The target is a PilZ domain-containing protein from Hoeflea. Its site is a patch of strands and neighboring loops, and the binder is a nanobody.

Target: MQPKKHALTQLGENRSPNRVYARRDTNCPVIVHVRKRNAEERIAVPSWMVNICEDGCLITSDYLPYKVEDVYIIIPGFGSKVHGLVKNQGKFTLNIKFSTLLPADIVDKVARIKTIAKT

Starting nanobody: EVQLVESGGGLVQPGGSLTLSCAASGFTSSILIMAWYRQAPGKKRELVAGVLRRGTTRYMDSVKGRFTISRDNAKNSVYLQMNSLRAEDTAVYYCAAWTAVNPAGLKVYWGQGTLVTVSS

Every structure and change in binding here is predicted, not measured. Numbering is sequential along each chain, with no antibody scheme. At the start, CDR1 and CDR3 cover target strand residues including Pro29 and Ile31, while CDR2 spans target Trp48 and the loops bearing Asn27 and Asp62. Each candidate is made from the working design, the best so far.

The first candidate is R58T. In CDR2, Arg58 hydrogen-bonds to target Asn27 and the Thr26 backbone and rests on Trp48. After the swap, the binder is predicted to hold on about as tightly as the working design, which stays unchanged. Thr58 keeps the Asn27 and Trp48 contacts, suggesting that the Thr26 bond is dispensable.

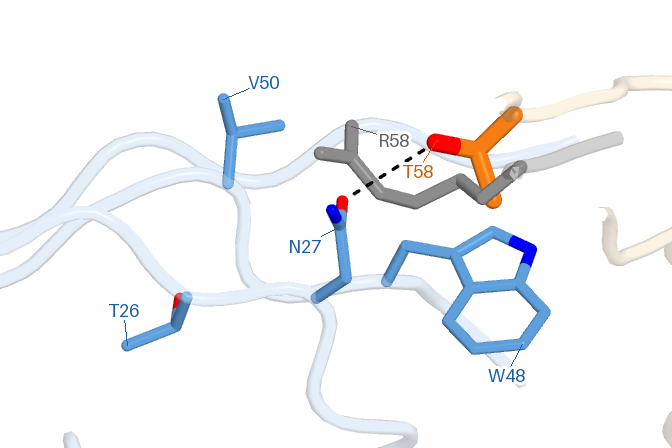
R58T is shown with the old side chain gray, the new one orange, and target Thr26, Asn27 and Trp48 blue. These views use one predicted model apiece and draw its polar contacts as dashes; the description keeps to bonds found in a majority of the models.

L52H replaces a CDR2 leucine nestled among target Pro46, Ser47, Trp48, Ser61 and Asp62. The computed call is weakened binding. No reliable pose emerges, but a polar ring may suit this niche less well than leucine.

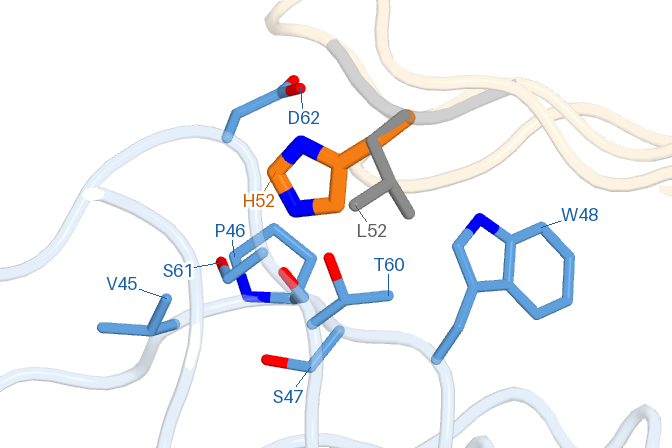
L52H is overlaid on the earlier pose, beside target Pro46, Trp48 and Asp62.

Next, L52N changes the same leucine, while I33Y replaces a CDR1 isoleucine touching target Pro29, Pro46 and Trp48. Predicted affinity is lower. The binder cannot be placed with confidence, and neither swap can be blamed alone.

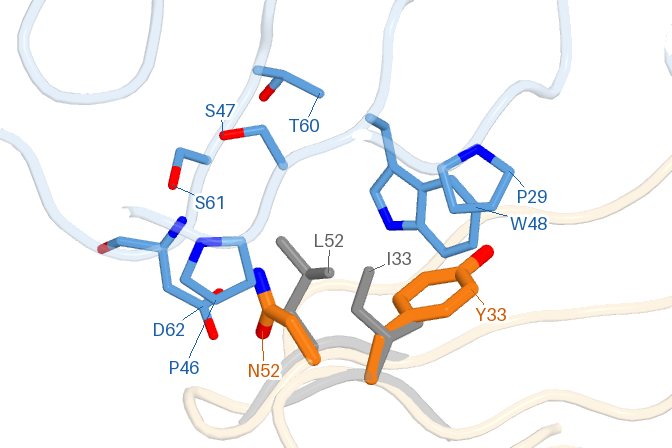
I33Y and L52N are overlaid on the earlier pose, near target Pro29, Pro46 and Trp48.

T56L comes with V108S. Thr56 in CDR2 hydrogen-bonds to target Asp62, and Val108 in CDR3 grazes target Ile116 and Thr119. In the model, this variant looks like a far better binder, and it becomes the working design. Leu56 keeps the backbone bond to Asp62 and lies against target Thr60, Ser61 and Asp62, while Ser108 has no lasting contact. Elsewhere, binder Ala104 gains target His33 and Ile74. Broader packing may explain the gain, though the swaps are not separated.

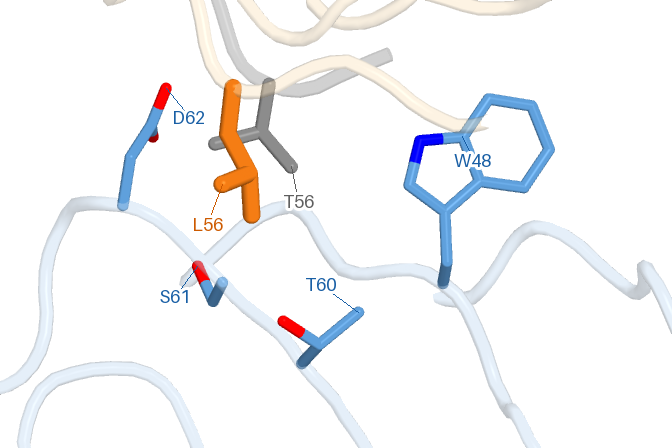
T56L is shown with target Thr60, Ser61 and Asp62.

L56T and R58K alter that new leucine and the arginine bonded to target Thr26 and Asn27. My guess from the prediction is that they greatly weaken binding. Losing the leucine's packing is a plausible cause, but there is no trustworthy pose, and Lys58 may contribute.

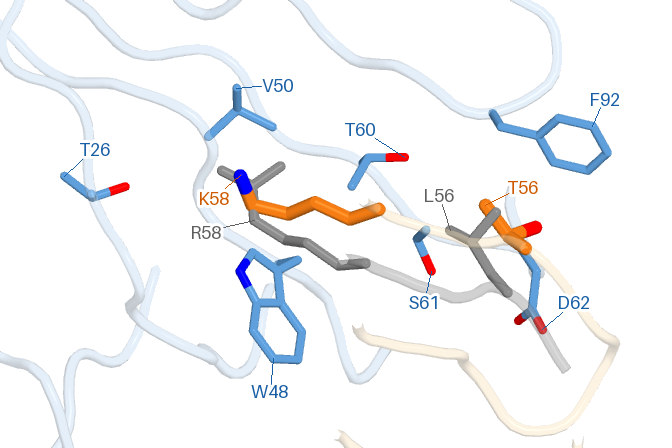
L56T and R58K appear with target Thr26, Trp48 and Asp62.

I33V shortens the CDR1 side chain lying on target Pro29, Pro46 and Trp48. Binding probably deteriorates, according to the model. Val33 no longer reaches Pro46, so a single methyl group seems to matter on this nonpolar surface.

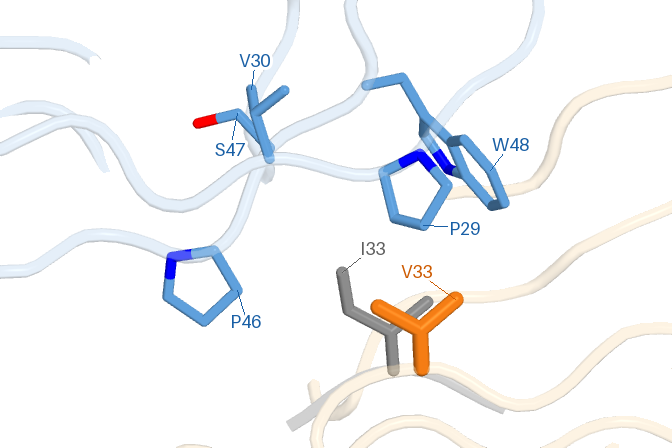
I33V is shown with target Pro29, Pro46 and Trp48.

L52Y is paired with G105M. Leu52 now touches target Trp48, Ser61 and Asp62, and Gly105 in CDR3 brushes target Ile31 and Ile74. The binder is predicted to hold on more loosely than the working design. Tyr52 adds hydrogen bonds to target Trp48 and Thr60, while Met105 hardly engages. Binder Leu32, Ile33 and Gly55 lose contacts, so accommodating the extra bulk may cost more than the bonds return.

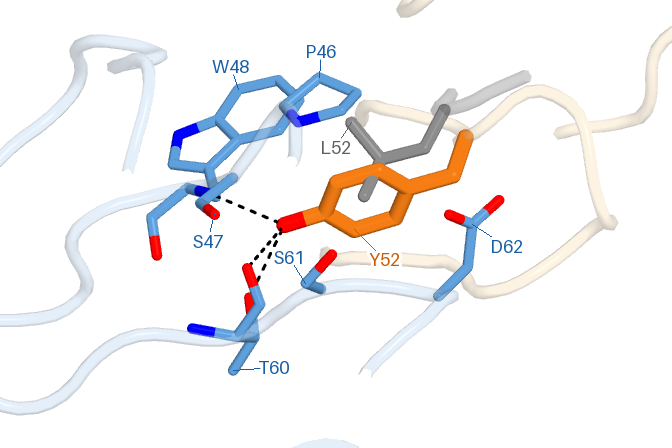
L52Y appears with target Trp48, Thr60 and Asp62.

L56R replaces the leucine lying along target Thr60, Ser61 and Asp62. The computed call is improved binding, and the swap is carried forward. Arg56 hydrogen-bonds to the target's Ser61 backbone and packs against Asp62 and Phe92, although binder Gly55 loses its bond to Asp62. Longer reach and a positive charge near the aspartate probably help.

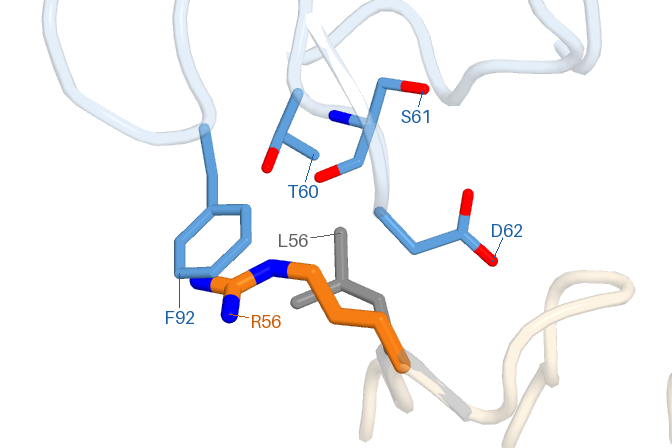
L56R is shown with target Ser61, Asp62 and Phe92.

G50M and R54H both fall in CDR2. Gly50 skims target Trp48, while Arg54 leans on target Asp62 and Tyr63 and bonds to Asp62 through its backbone. Predicted affinity is much lower. No dependable pose is available, so crowding of Trp48 by methionine is only a possibility.

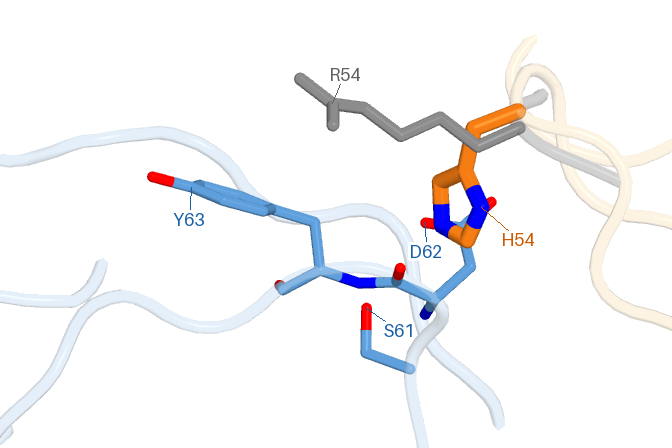
R54H is overlaid on the earlier pose, beside target Asp62 and Tyr63.

G55Y and R58H change a CDR2 glycine at the edge of target Asp62 and the arginine spanning target Thr26, Asn27 and Trp48. The modelled variant looks like a far worse binder. Tyr55 makes a backbone bond to Asp62, His58 loses the Thr26 bond, and binder Ala104 loses its bond to target His33. Thr58 gave up Thr26 without penalty, so that loss alone is a poor explanation.

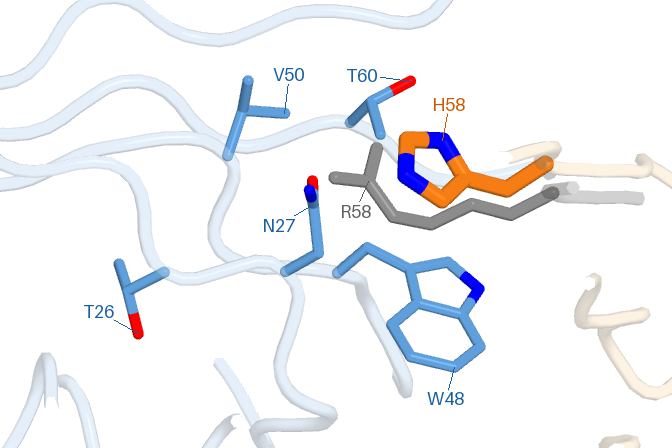
R58H appears with target Thr26, Asn27 and Trp48.

A35F and L52H replace a CDR1 alanine just reaching target Trp48 and the leucine set against target Ser47, Trp48, Ser61 and Asp62. I expect from the model that they weaken binding sharply. The pose is unresolved, and since L52H was unfavorable alone, the share due to Phe35 is unknown.

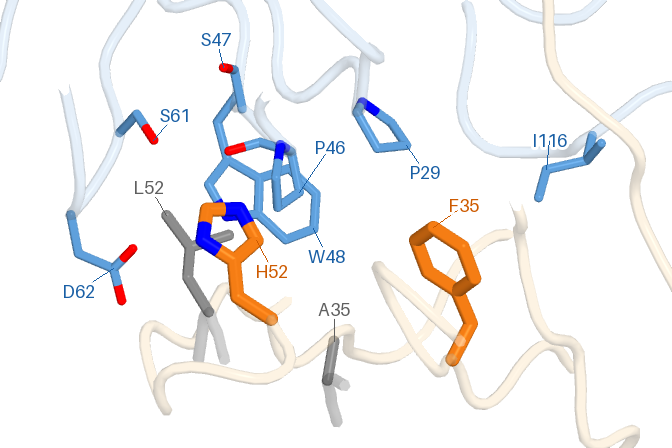
A35F and L52H are shown with target Pro29, Trp48 and Asp62.

G50N adds a side chain where glycine only skims target Trp48. Computed binding probably deteriorates, and by a lot. Asn50 meets Trp48, but binder Leu52 loses that ring, and Leu32 and Ile33 lose target Ile31 and Pro46, respectively. The added group seems to wedge its neighbors off the strands.

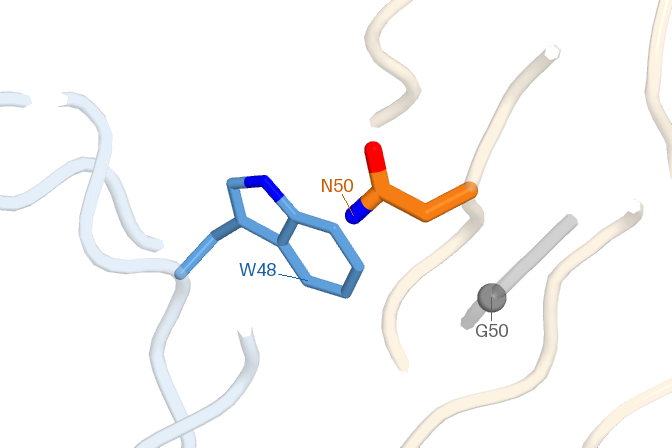
G50N appears beside target Trp48.

L106F enlarges a CDR3 leucine resting on target Pro29, Val30 and Ile31. The binder is predicted to hold on more tightly, and this becomes the working design. Phe106 bridges target Ile31 and Ile74, a nonpolar pair that plausibly suits a broad ring. Binder Ala104 lets go of target His33, but CDR2 gains backbone bonds to target Trp48 and Asp62, so some benefit may be indirect.

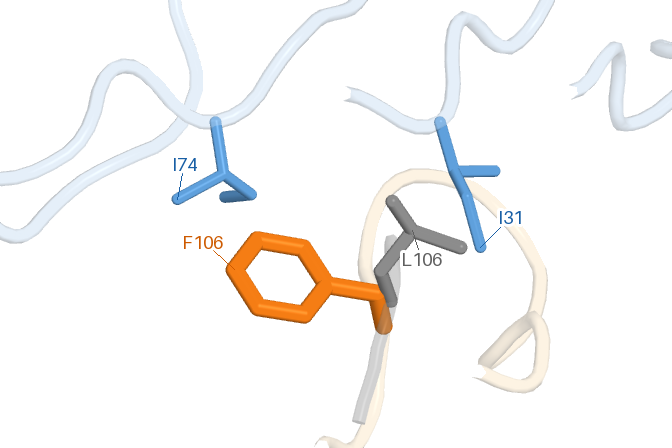
L106F is shown with target Ile31 and Ile74, the old binder overlaid on the new pose.

I33G removes the side chain touching target Pro29 and Pro46, while G50W puts a large ring where glycine grazes target Trp48. Predicted affinity is much lower. There is no reliable pose, but the result agrees with the separate costs of trimming binder position 33 and filling position 50.

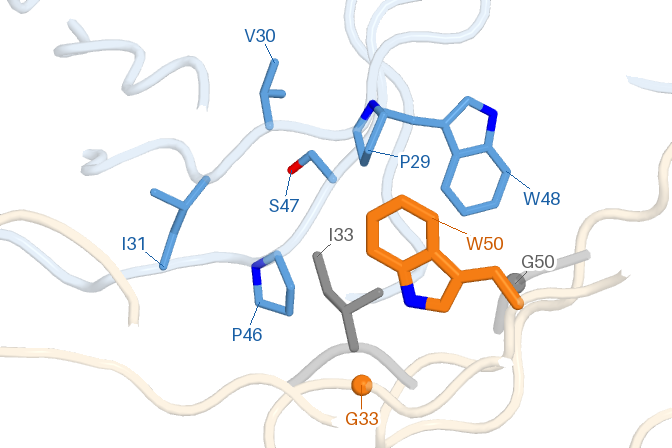
I33G and G50W appear with target Pro29, Pro46 and Trp48.

A100I changes a CDR3 alanine in light contact with target Ile31, His33 and Ala44. In the model, it looks like a far worse binder. Ile100 only brushes Ala44, and binder Pro103 and Arg56 lose backbone bonds to target His33 and Trp48, respectively. The branched side chain may shift how the loops sit.

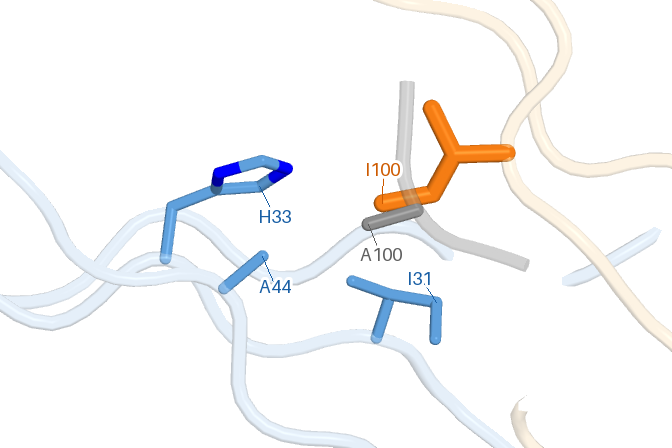
A100I is shown with target Ile31, His33 and Ala44.

R54Y replaces the arginine leaning on target Asp62 and Tyr63. My reading of the prediction is that binding is essentially unchanged, and Arg54 stays. Tyr54 keeps both contacts and the backbone bond to Asp62, suggesting that charge is not essential here.

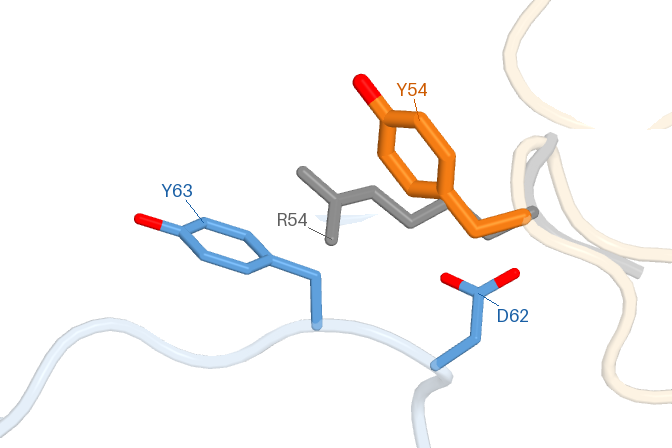
R54Y appears with target Asp62 and Tyr63.

R56G and R58G strip two CDR2 arginines that share target Trp48, the first also reaching Thr60 through Asp62 and Phe92, the second Thr26 and Asn27. Binding is expected to deteriorate severely. The glycines make only glancing contact, so lost packing and hydrogen bonds are the likely cause, perhaps along with a floppier loop.

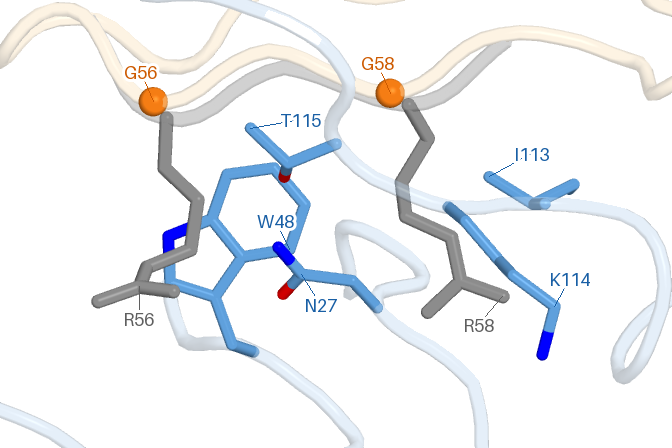
R56G and R58G are shown with target Asn27 and Trp48, the old binder overlaid on the new pose.

L52Y now comes alone, replacing the leucine between the target's Pro46 to Trp48 stretch and its Ser61 and Asp62. The binder is predicted to hold on far more loosely than the working design. Its placement is uncertain, but the ring may be too large for the space.

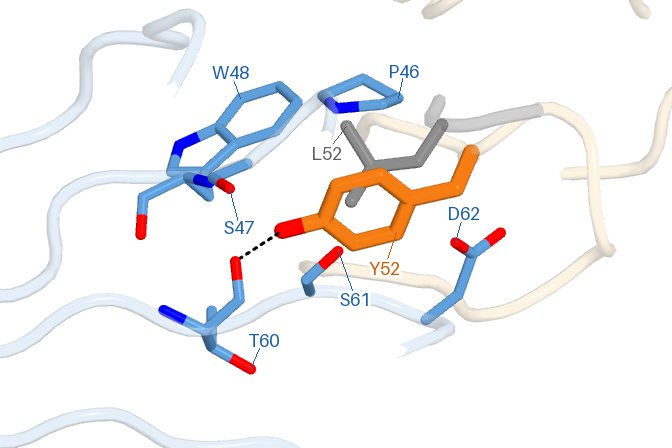
L52Y appears with target Pro46, Trp48 and Ser61.

L52S shrinks that same leucine, and A100V enlarges the alanine bordering target Ile31, His33 and Ala44. The computed call is greatly weakened binding. Without a dependable pose, lost packing at binder position 52 and crowding at 100 both remain plausible.

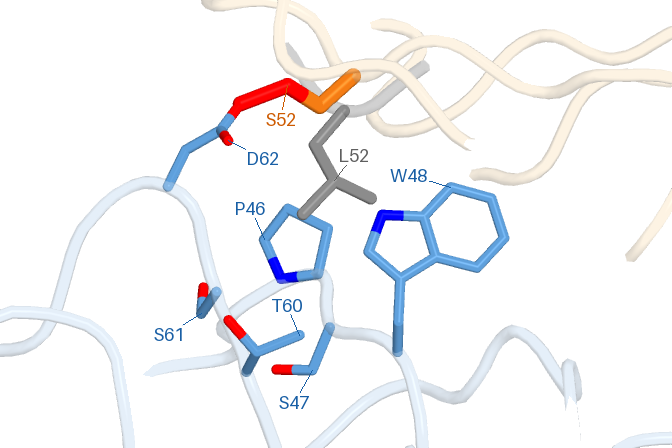
L52S is shown with target Pro46, Trp48 and Asp62.

The best design overall carries T56R, L106F and V108S. It has a confidently modelled interface and is predicted to bind far better than the start.

Final nanobody: EVQLVESGGGLVQPGGSLTLSCAASGFTSSILIMAWYRQAPGKKRELVAGVLRRGRTRYMDSVKGRFTISRDNAKNSVYLQMNSLRAEDTAVYYCAAWTAVNPAGFKSYWGQGTLVTVSS

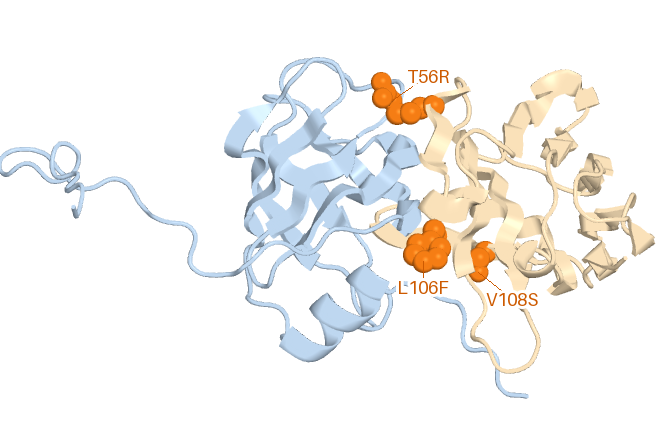
The final complex has the target pale blue, the binder pale orange, and side chains differing from the start as orange spheres.

The predictions favor a binder whose CDR2 fits closely over target Trp48 and the loop around Asp62. That means leucine at binder position 52 and a long side chain at 56, where arginine outranks leucine. On the target's nonpolar surface, they favor binder Ile33 against Pro29 and Pro46, supported by Leu32, and an aromatic Phe106 across Ile31 and Ile74. Binder positions 54 and 58 tolerate tyrosine and threonine, respectively, which preserve the main contacts. Ser108 is retained, though never tested alone.

The predictions argue against enlarging binder Gly50 or Ala100, shortening Ile33, putting polar or aromatic residues at 52, or stripping the side chains from 56 and 58 together. A new contact seems to be of little use here when it displaces the packing on the target's strands.